Client: The target is small ribosomal subunit protein bS6 from a Nitrospirota bacterium: MPQDYETLYIIKADLPDEDIDKEIESITKLVEPEEGASIIELNKWGKKRLAYSIKKQRYGFYVLLRFTAGSDVPGKLTRHFRFNENILKGIVVIYDHAAGREIEVVEKKPVTPAPAEESKSADTSNNEA

The starting binder is a nanobody: QVQLQESGGGLVQPGGSLRLSCAASGDVSQILIMGWYRQSPGKQRELVATIYFNGSTRHVYSVKGRFTISRENAKNAWYLQMNSLKPEDTGVYYCHAILGGLLESWGQGTQVTVSS

Modelled complex:
Amino acid sequence: MPQDYETLYIIKADLPDEDIDKEIESITKLVEPEEGASIIELNKWGKKRLAYSIKKQRYGFYVLLRFTAGSDVPGKLTRHFRFNENILKGIVVIYDHAAGREIEVVEKKPVTPAPAEESKSADTSNNEA
Amino acid sequence: QVQLQESGGGLVQPGGSLRLSCAASGDVSQILIMGWYRQSPGKQRELVATIYFNGSTRHVYSVKGRFTISRENAKNAWYLQMNSLKPEDTGVYYCHAILGGLLESWGQGTQVTVSS
Repeated sequence: MPQDYETLYIIKADLPDEDIDKEIESITKLVEPEEGASIIELNKWGKKRLAYSIKKQRYGFYVLLRFTAGSDVPGKLTRHFRFNENILKGIVVIYDHAAGREIEVVEKKPVTPAPAEESKSADTSNNEA
Repeated sequence: QVQLQESGGGLVQPGGSLRLSCAASGDVSQILIMGWYRQSPGKQRELVATIYFNGSTRHVYSVKGRFTISRENAKNAWYLQMNSLKPEDTGVYYCHAILGGLLESWGQGTQVTVSS
């Protein structure tokens, strides 16, 4: 039975924008072709500082993806995060009021490049919050 | 590293209101997602509401329309306004943060009891 999930994953920020977009497309395609799957929302949070270095990175490109999918998709995502050198870290959260958090956080040791954080939260107001 | 401390819990009659506060200290600029969770006696800890760094919020169905998560950036504080409280809302409420790099931090919890 399909269920709503939310994944937050972090891409190496020192990749060209084109390659970052390819990673986003690859992850989105991974969830989209499954039975009963659909994309609810994809938000590029952009480059943000990491709380600690991951793969020698100090910054990462954050993406939030909400989707509806079958129960096998979180495992596929976790495997993709684990074996993809361009993914610094990722989590998948079940959006089910009763289930709580049943995820494996995929992380490995990282490093950091340059900043481009903030202002991504504004839509048309442009109030620099 | 972020430390979270909840306050505002207590005893209240059905239909009453409480406002929980979560004060954050340390490197608060790293907080990307804040959430309130609760644990009722004999049950698993469950999500109640979430607020993201961009200000968007999410409330679980059982509290939608009665509870509101919010934040006050000037005080590094987050709130859960709880109105129209019911006995089934009784439990320990926890503040939870997800930081950059997806580290997690939890508060120690504050007791909310709804009883006549």

Where does it sit?

Consultant: On the target's strands, around L8, I10, W45, Y62 and I91, and the loop from L50 to I54. Charged target residues there include E6, K48, R66 and K89. Numbering is sequential along each chain. Every structure and binding effect here comes from computation, not experiment.

Client: What does R58I+G100D do? In CDR2, R58 forms a salt bridge with target E6, touches Y95 and lies near the like-charged R66. In CDR3, G100 shares a backbone hydrogen bond with target A51.

Consultant: It is predicted to bind worse, with no reliable pose. Losing the salt bridge may contribute.

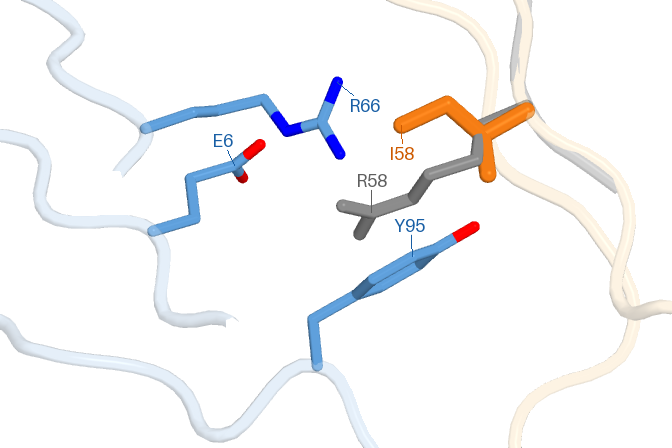
R58I near target E6, R66 and Y95, with the old side chain gray, the new one orange and target residues blue. These views use one predicted model apiece and draw its polar contacts as dashes; only those that persist from model to model count as bonds in the text.

Client: And Y52M+G101R? Binder Y52, in CDR2, hydrogen-bonds to target E6 and lies against W45 and L64. The G101 backbone hydrogen-bonds to target Y52, Y62 and K89.

Consultant: The modelled interface deteriorates sharply, and placement becomes uncertain. Methionine lacks tyrosine's hydroxyl, and arginine may be repelled by target K89.

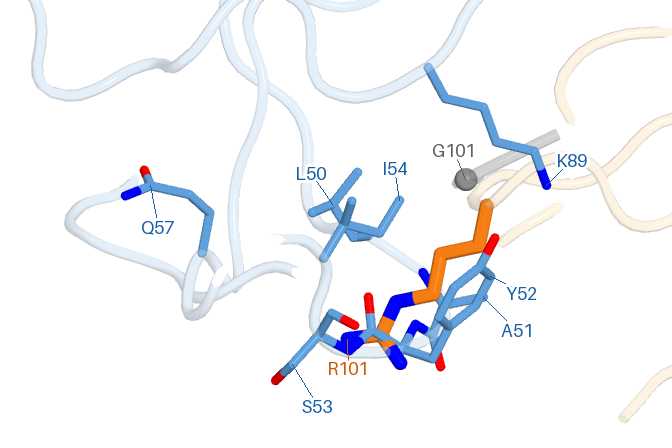
G101R beside target L50, A51, Y52, I54 and K89.

Client: What about L102S alone? This CDR3 leucine nestles against target L8, I10, K89, G90 and I91.

Consultant: That is expected to hurt badly. No dependable pose emerges, but serine is probably too small and polar for this largely hydrophobic patch.

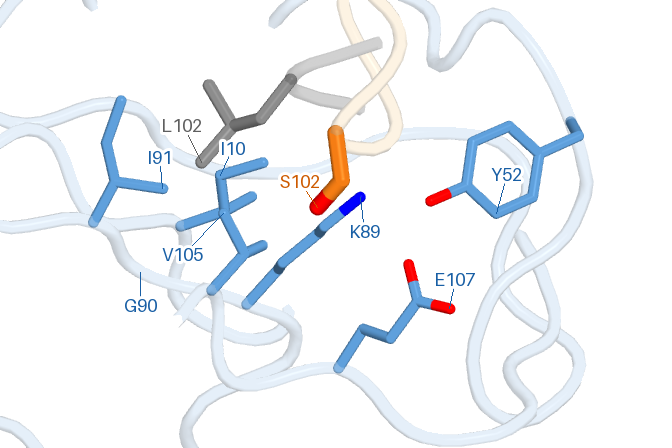
L102S with target I10, K89, G90 and I91.

Client: How about F53L+R58T+E104N? In CDR2, F53 rests on target W45 and K48, and R58 pairs with target E6. E104, in CDR3, has no consistent partner.

Consultant: Predicted binding is worse, and the pose is unresolved. The lost ring or lost charge could be responsible.

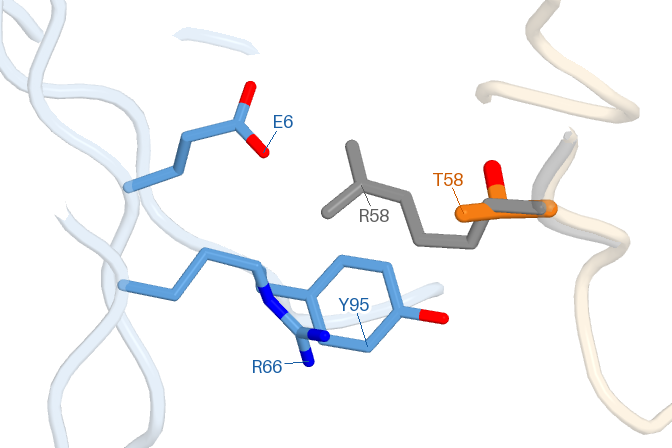
R58T near target E6, R66 and Y95.

Client: And L32F+G101L+E104Y? L32, in CDR1, touches target W45 and Y62, while G101 bonds through its backbone and E104 is largely free.

Consultant: This mutant is expected to bind worse. It cannot be placed reliably, so crowding by the larger side chains is only a guess.

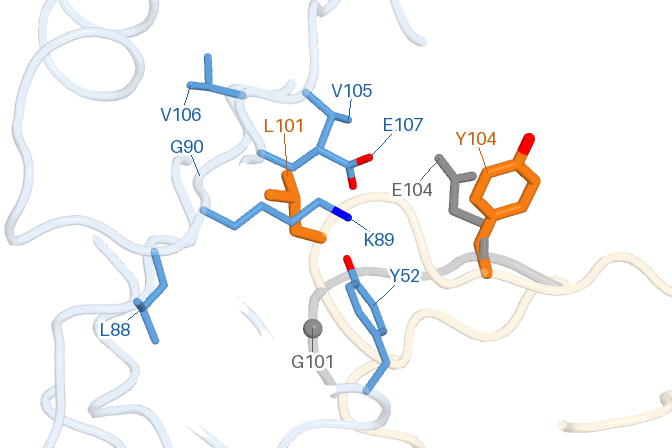
G101L+E104Y near target Y52, K89 and G90.

Client: What of I33L+R58A+G101S? I33, in CDR1, leans on target W45, R58 has its salt bridge, and G101 its backbone bonds.

Consultant: The modelled interface deteriorates greatly, leaving no trustworthy pose. Each mutant replacing R58 has lost ground, which suggests it matters, though none isolates it.

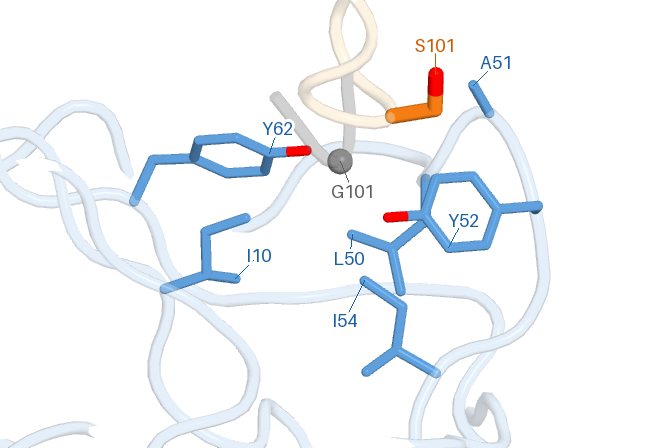
G101S beside target A51, Y52, I54 and Y62.

Client: And F53H alone, changing the ring that meets target W45 and K48?

Consultant: It is predicted to bind better and becomes the baseline. H53 still touches W45, while the binder shifts, bringing framework L47 onto target Y95 and R58 against target R66. A smaller, more polar ring may let it settle more favorably.

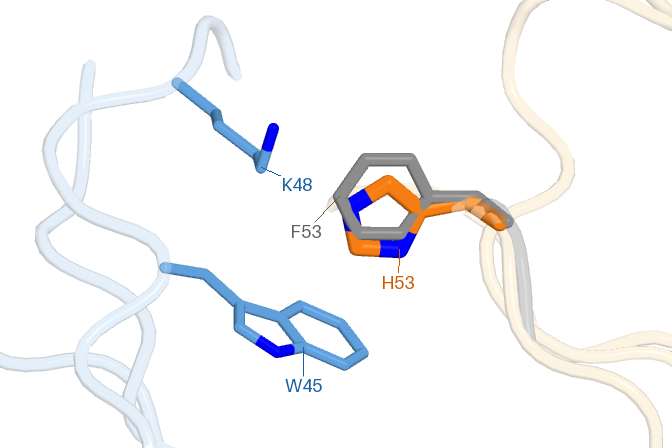
F53H with target W45 and K48.

Client: From there, what does Q30N+L32F do? In CDR1, Q30 touches target A51, and L32 meets target W45 and Y62.

Consultant: It is expected to hurt greatly, and the pose is uncertain. Both mutants containing L32F fare poorly, so phenylalanine may be too bulky there.

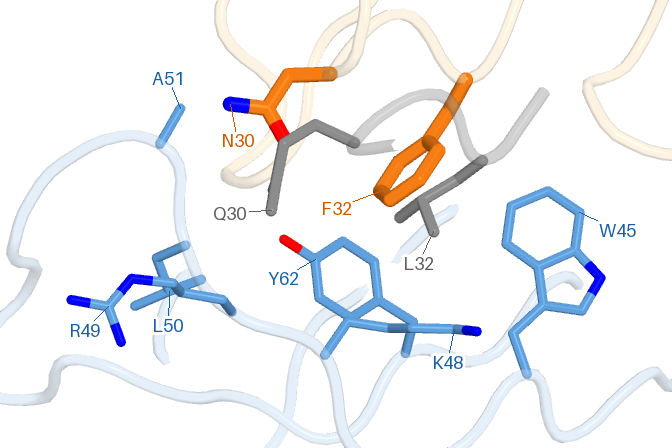
Q30N+L32F near target W45, A51 and Y62.

Client: And L32I+G101R? L32 lies on those same aromatics, and the G101 backbone now bonds to target Y52 and Y62.

Consultant: Predicted binding is far worse, with no settled placement. Arginine may fit poorly by the target loop, or isoleucine's branching may disturb the packing.

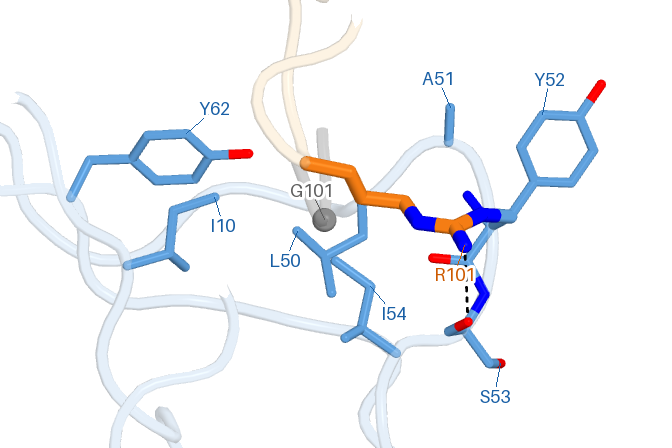
G101R beside target L50, A51, Y52 and Y62.

Client: What about Q30D+Y52D+L102V? Q30 touches target A51, binder Y52 meets target E6, W45, L64 and R66, and L102 covers the hydrophobic patch.

Consultant: The modelled interface deteriorates severely, and contacts cannot be assigned. Plausibly, D52 repels target E6 and valine reaches less of the patch.

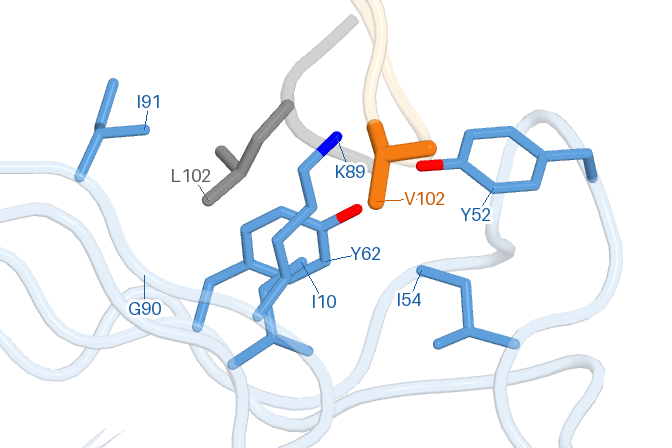
L102V with target I10, K89, G90 and I91.

Client: And Y52G+S56G? Binder Y52 has those same contacts, while S56, also in CDR2, has no lasting ones.

Consultant: This is predicted to bind much worse, without a credible pose. Removing the tyrosine ring is the likelier cause, though added glycines could also loosen the loop.

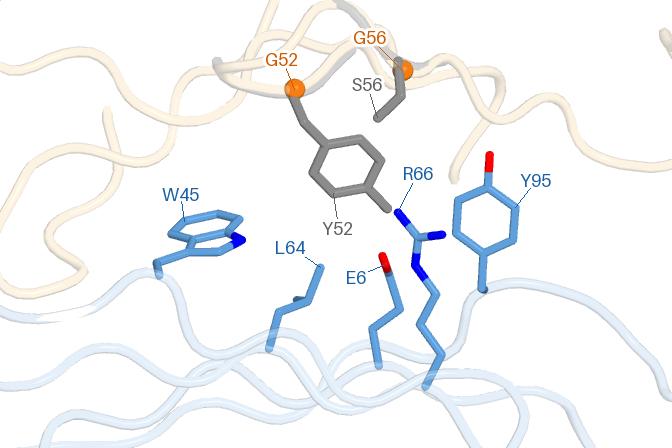
Y52G+S56G near target E6, W45, L64 and R66.

Client: How does I33T+E104Q fare? I33 touches target W45, and E104 still lacks a regular partner.

Consultant: It is expected to help, and both mutations join the baseline. In a shifted pose, T33 keeps the W45 contact, Q104 grazes target I91, and L102 gains target Y62. Removing a charge near the hydrophobic patch may be useful, but neither mutation can be credited alone.

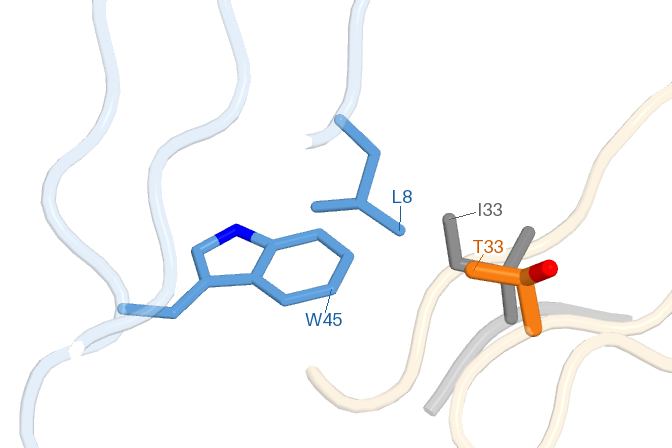
I33T with target L8 and W45.

Client: And G100V+G101N+L103D in CDR3? G100 now only brushes target R49, A51, Y52 and Y62. G101 bonds to target Y52 and Y62, and L103 rests on target Y52.

Consultant: The modelled interface improves greatly, making this the baseline. V100 touches target A51, and its backbone bonds to Y62. N101 lies along target L50, A51, Y52 and I54, hydrogen-bonding to the backbones of A51 and Y52 and, through its own backbone, to K89. D103 hydrogen-bonds to target Y52 and forms a salt bridge with K89.

As the pose moves, L32 touches target K48 and H53 hydrogen-bonds to it, while T33 leaves target W45 and L102 leaves Y62. The gain probably reflects better-matched polar groups, though each mutation's share is unknown.

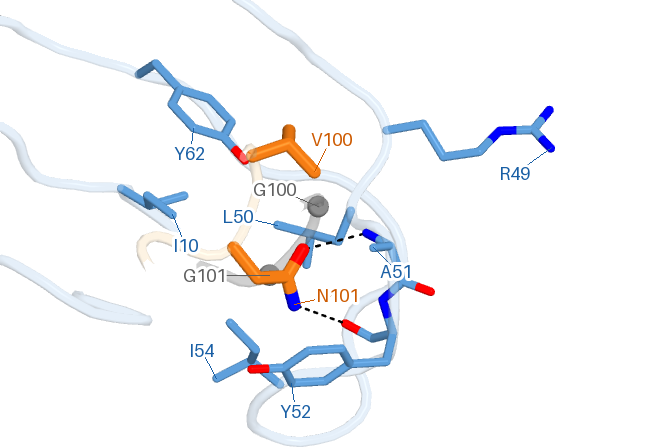
G100V+G101N with target L50, A51, Y52, I54 and Y62.

Client: What does L102N do to that baseline? The leucine still covers the patch around target L8, I10 and I91.

Consultant: It is predicted to bind far worse, and no clear pose remains. Asparagine is close to leucine in size, so together with L102S this points to a need for hydrophobicity.

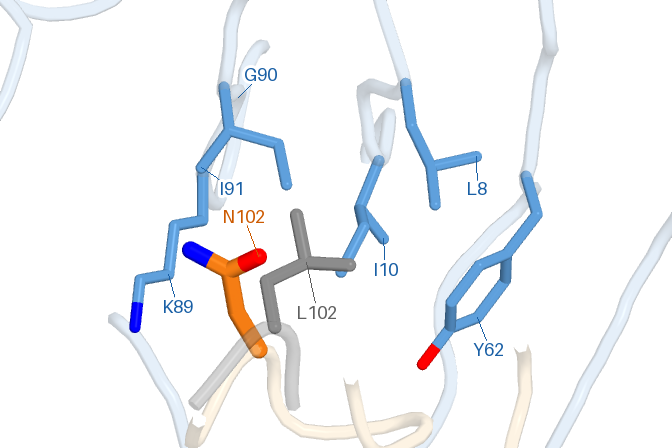
L102N near target L8, I10, K89 and I91.

Client: And Y52N+D103N? Binder Y52 meets target E6, W45 and L64, while D103 engages target Y52 and K89.

Consultant: That is expected to hurt considerably. N52 retains only target W45, and N103 just a hydrogen bond to K89. The binder shifts, T33 regains target W45, and N101 loses target L50 and A51. Losing the ring and the salt bridge may thus unsettle other contacts too.

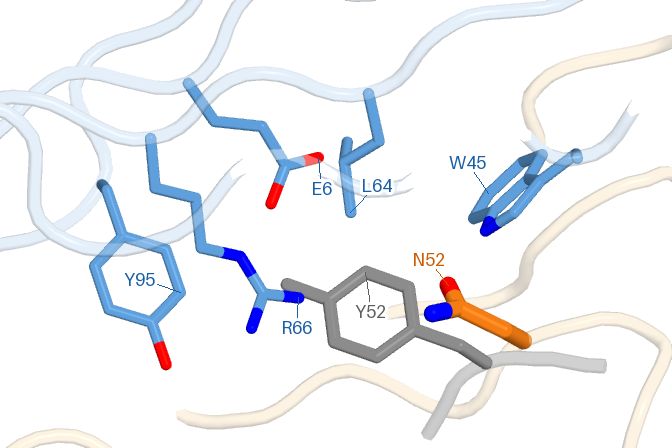
Y52N with target E6, W45 and L64.

Client: What about L32V+T50W+Y52K? L32 touches target W45, K48 and Y62. T50, in CDR2, skims target Y95, and binder Y52 spans target E6, W45 and L64.

Consultant: The modelled interface deteriorates markedly. W50 reaches target E6 and V93, and K52 forms a salt bridge with E6, but in the altered pose V32 keeps only target W45 and H53 loses K48. The new contacts apparently cannot replace the lost packing.

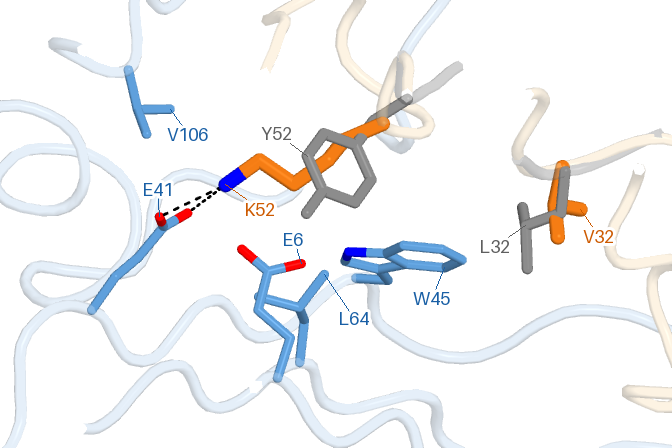
L32V+Y52K near target E6, W45 and L64.

Client: And I98W+D103Q+Q104V? In CDR3, I98 rests on target I91, D103 engages target Y52 and K89, and Q104 grazes target I91 and V111.

Consultant: Predicted binding is much worse. After a shift, W98 still touches I91, V104 brushes target K120, and Q103 keeps the bond to target Y52 but lacks the salt bridge. That loss, shared with D103N, suggests the charge matters, although tryptophan's bulk could contribute.

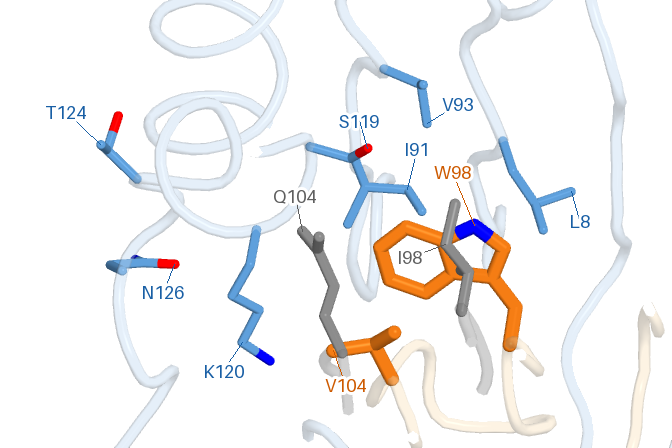
I98W+Q104V with target L8, I91, V93 and K120.

Client: Which design is best overall?

Consultant: The one carrying I33T+F53H+G100V+G101N+L103D+E104Q. It has a confidently modelled interface and is predicted to bind far better than the start: QVQLQESGGGLVQPGGSLRLSCAASGDVSQILTMGWYRQSPGKQRELVATIYHNGSTRHVYSVKGRFTISRENAKNAWYLQMNSLKPEDTGVYYCHAILVNLDQSWGQGTQVTVSS

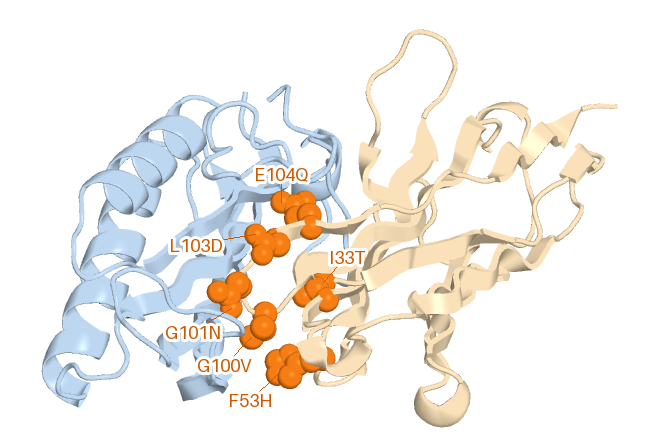
The final complex, with the target pale blue, the binder pale orange and side chains that differ from the start as orange spheres.

Client: So what does this target want from a binder?

Consultant: The predictions favor hydrophobic anchors with well-matched polar groups nearby. The clearest case is binder L102 on target L8, I10 and I91. Around target W45, they favor leucine at binder position 32, histidine over phenylalanine at 53, and tyrosine at 52, whose ring packs while its hydroxyl can reach target E6.

Along the target loop, they favor binder V100, N101 and D103 as a set, supplying packing, hydrogen bonds to the loop's backbone and a negative charge for target K89. Binder R58, which ends up paired with target E41, seems worth keeping.

They argue most directly against polar residues at binder position 102. Combined mutants also caution against replacing binder Y52, neutralizing D103, or placing phenylalanine at 32 or arginine at 101.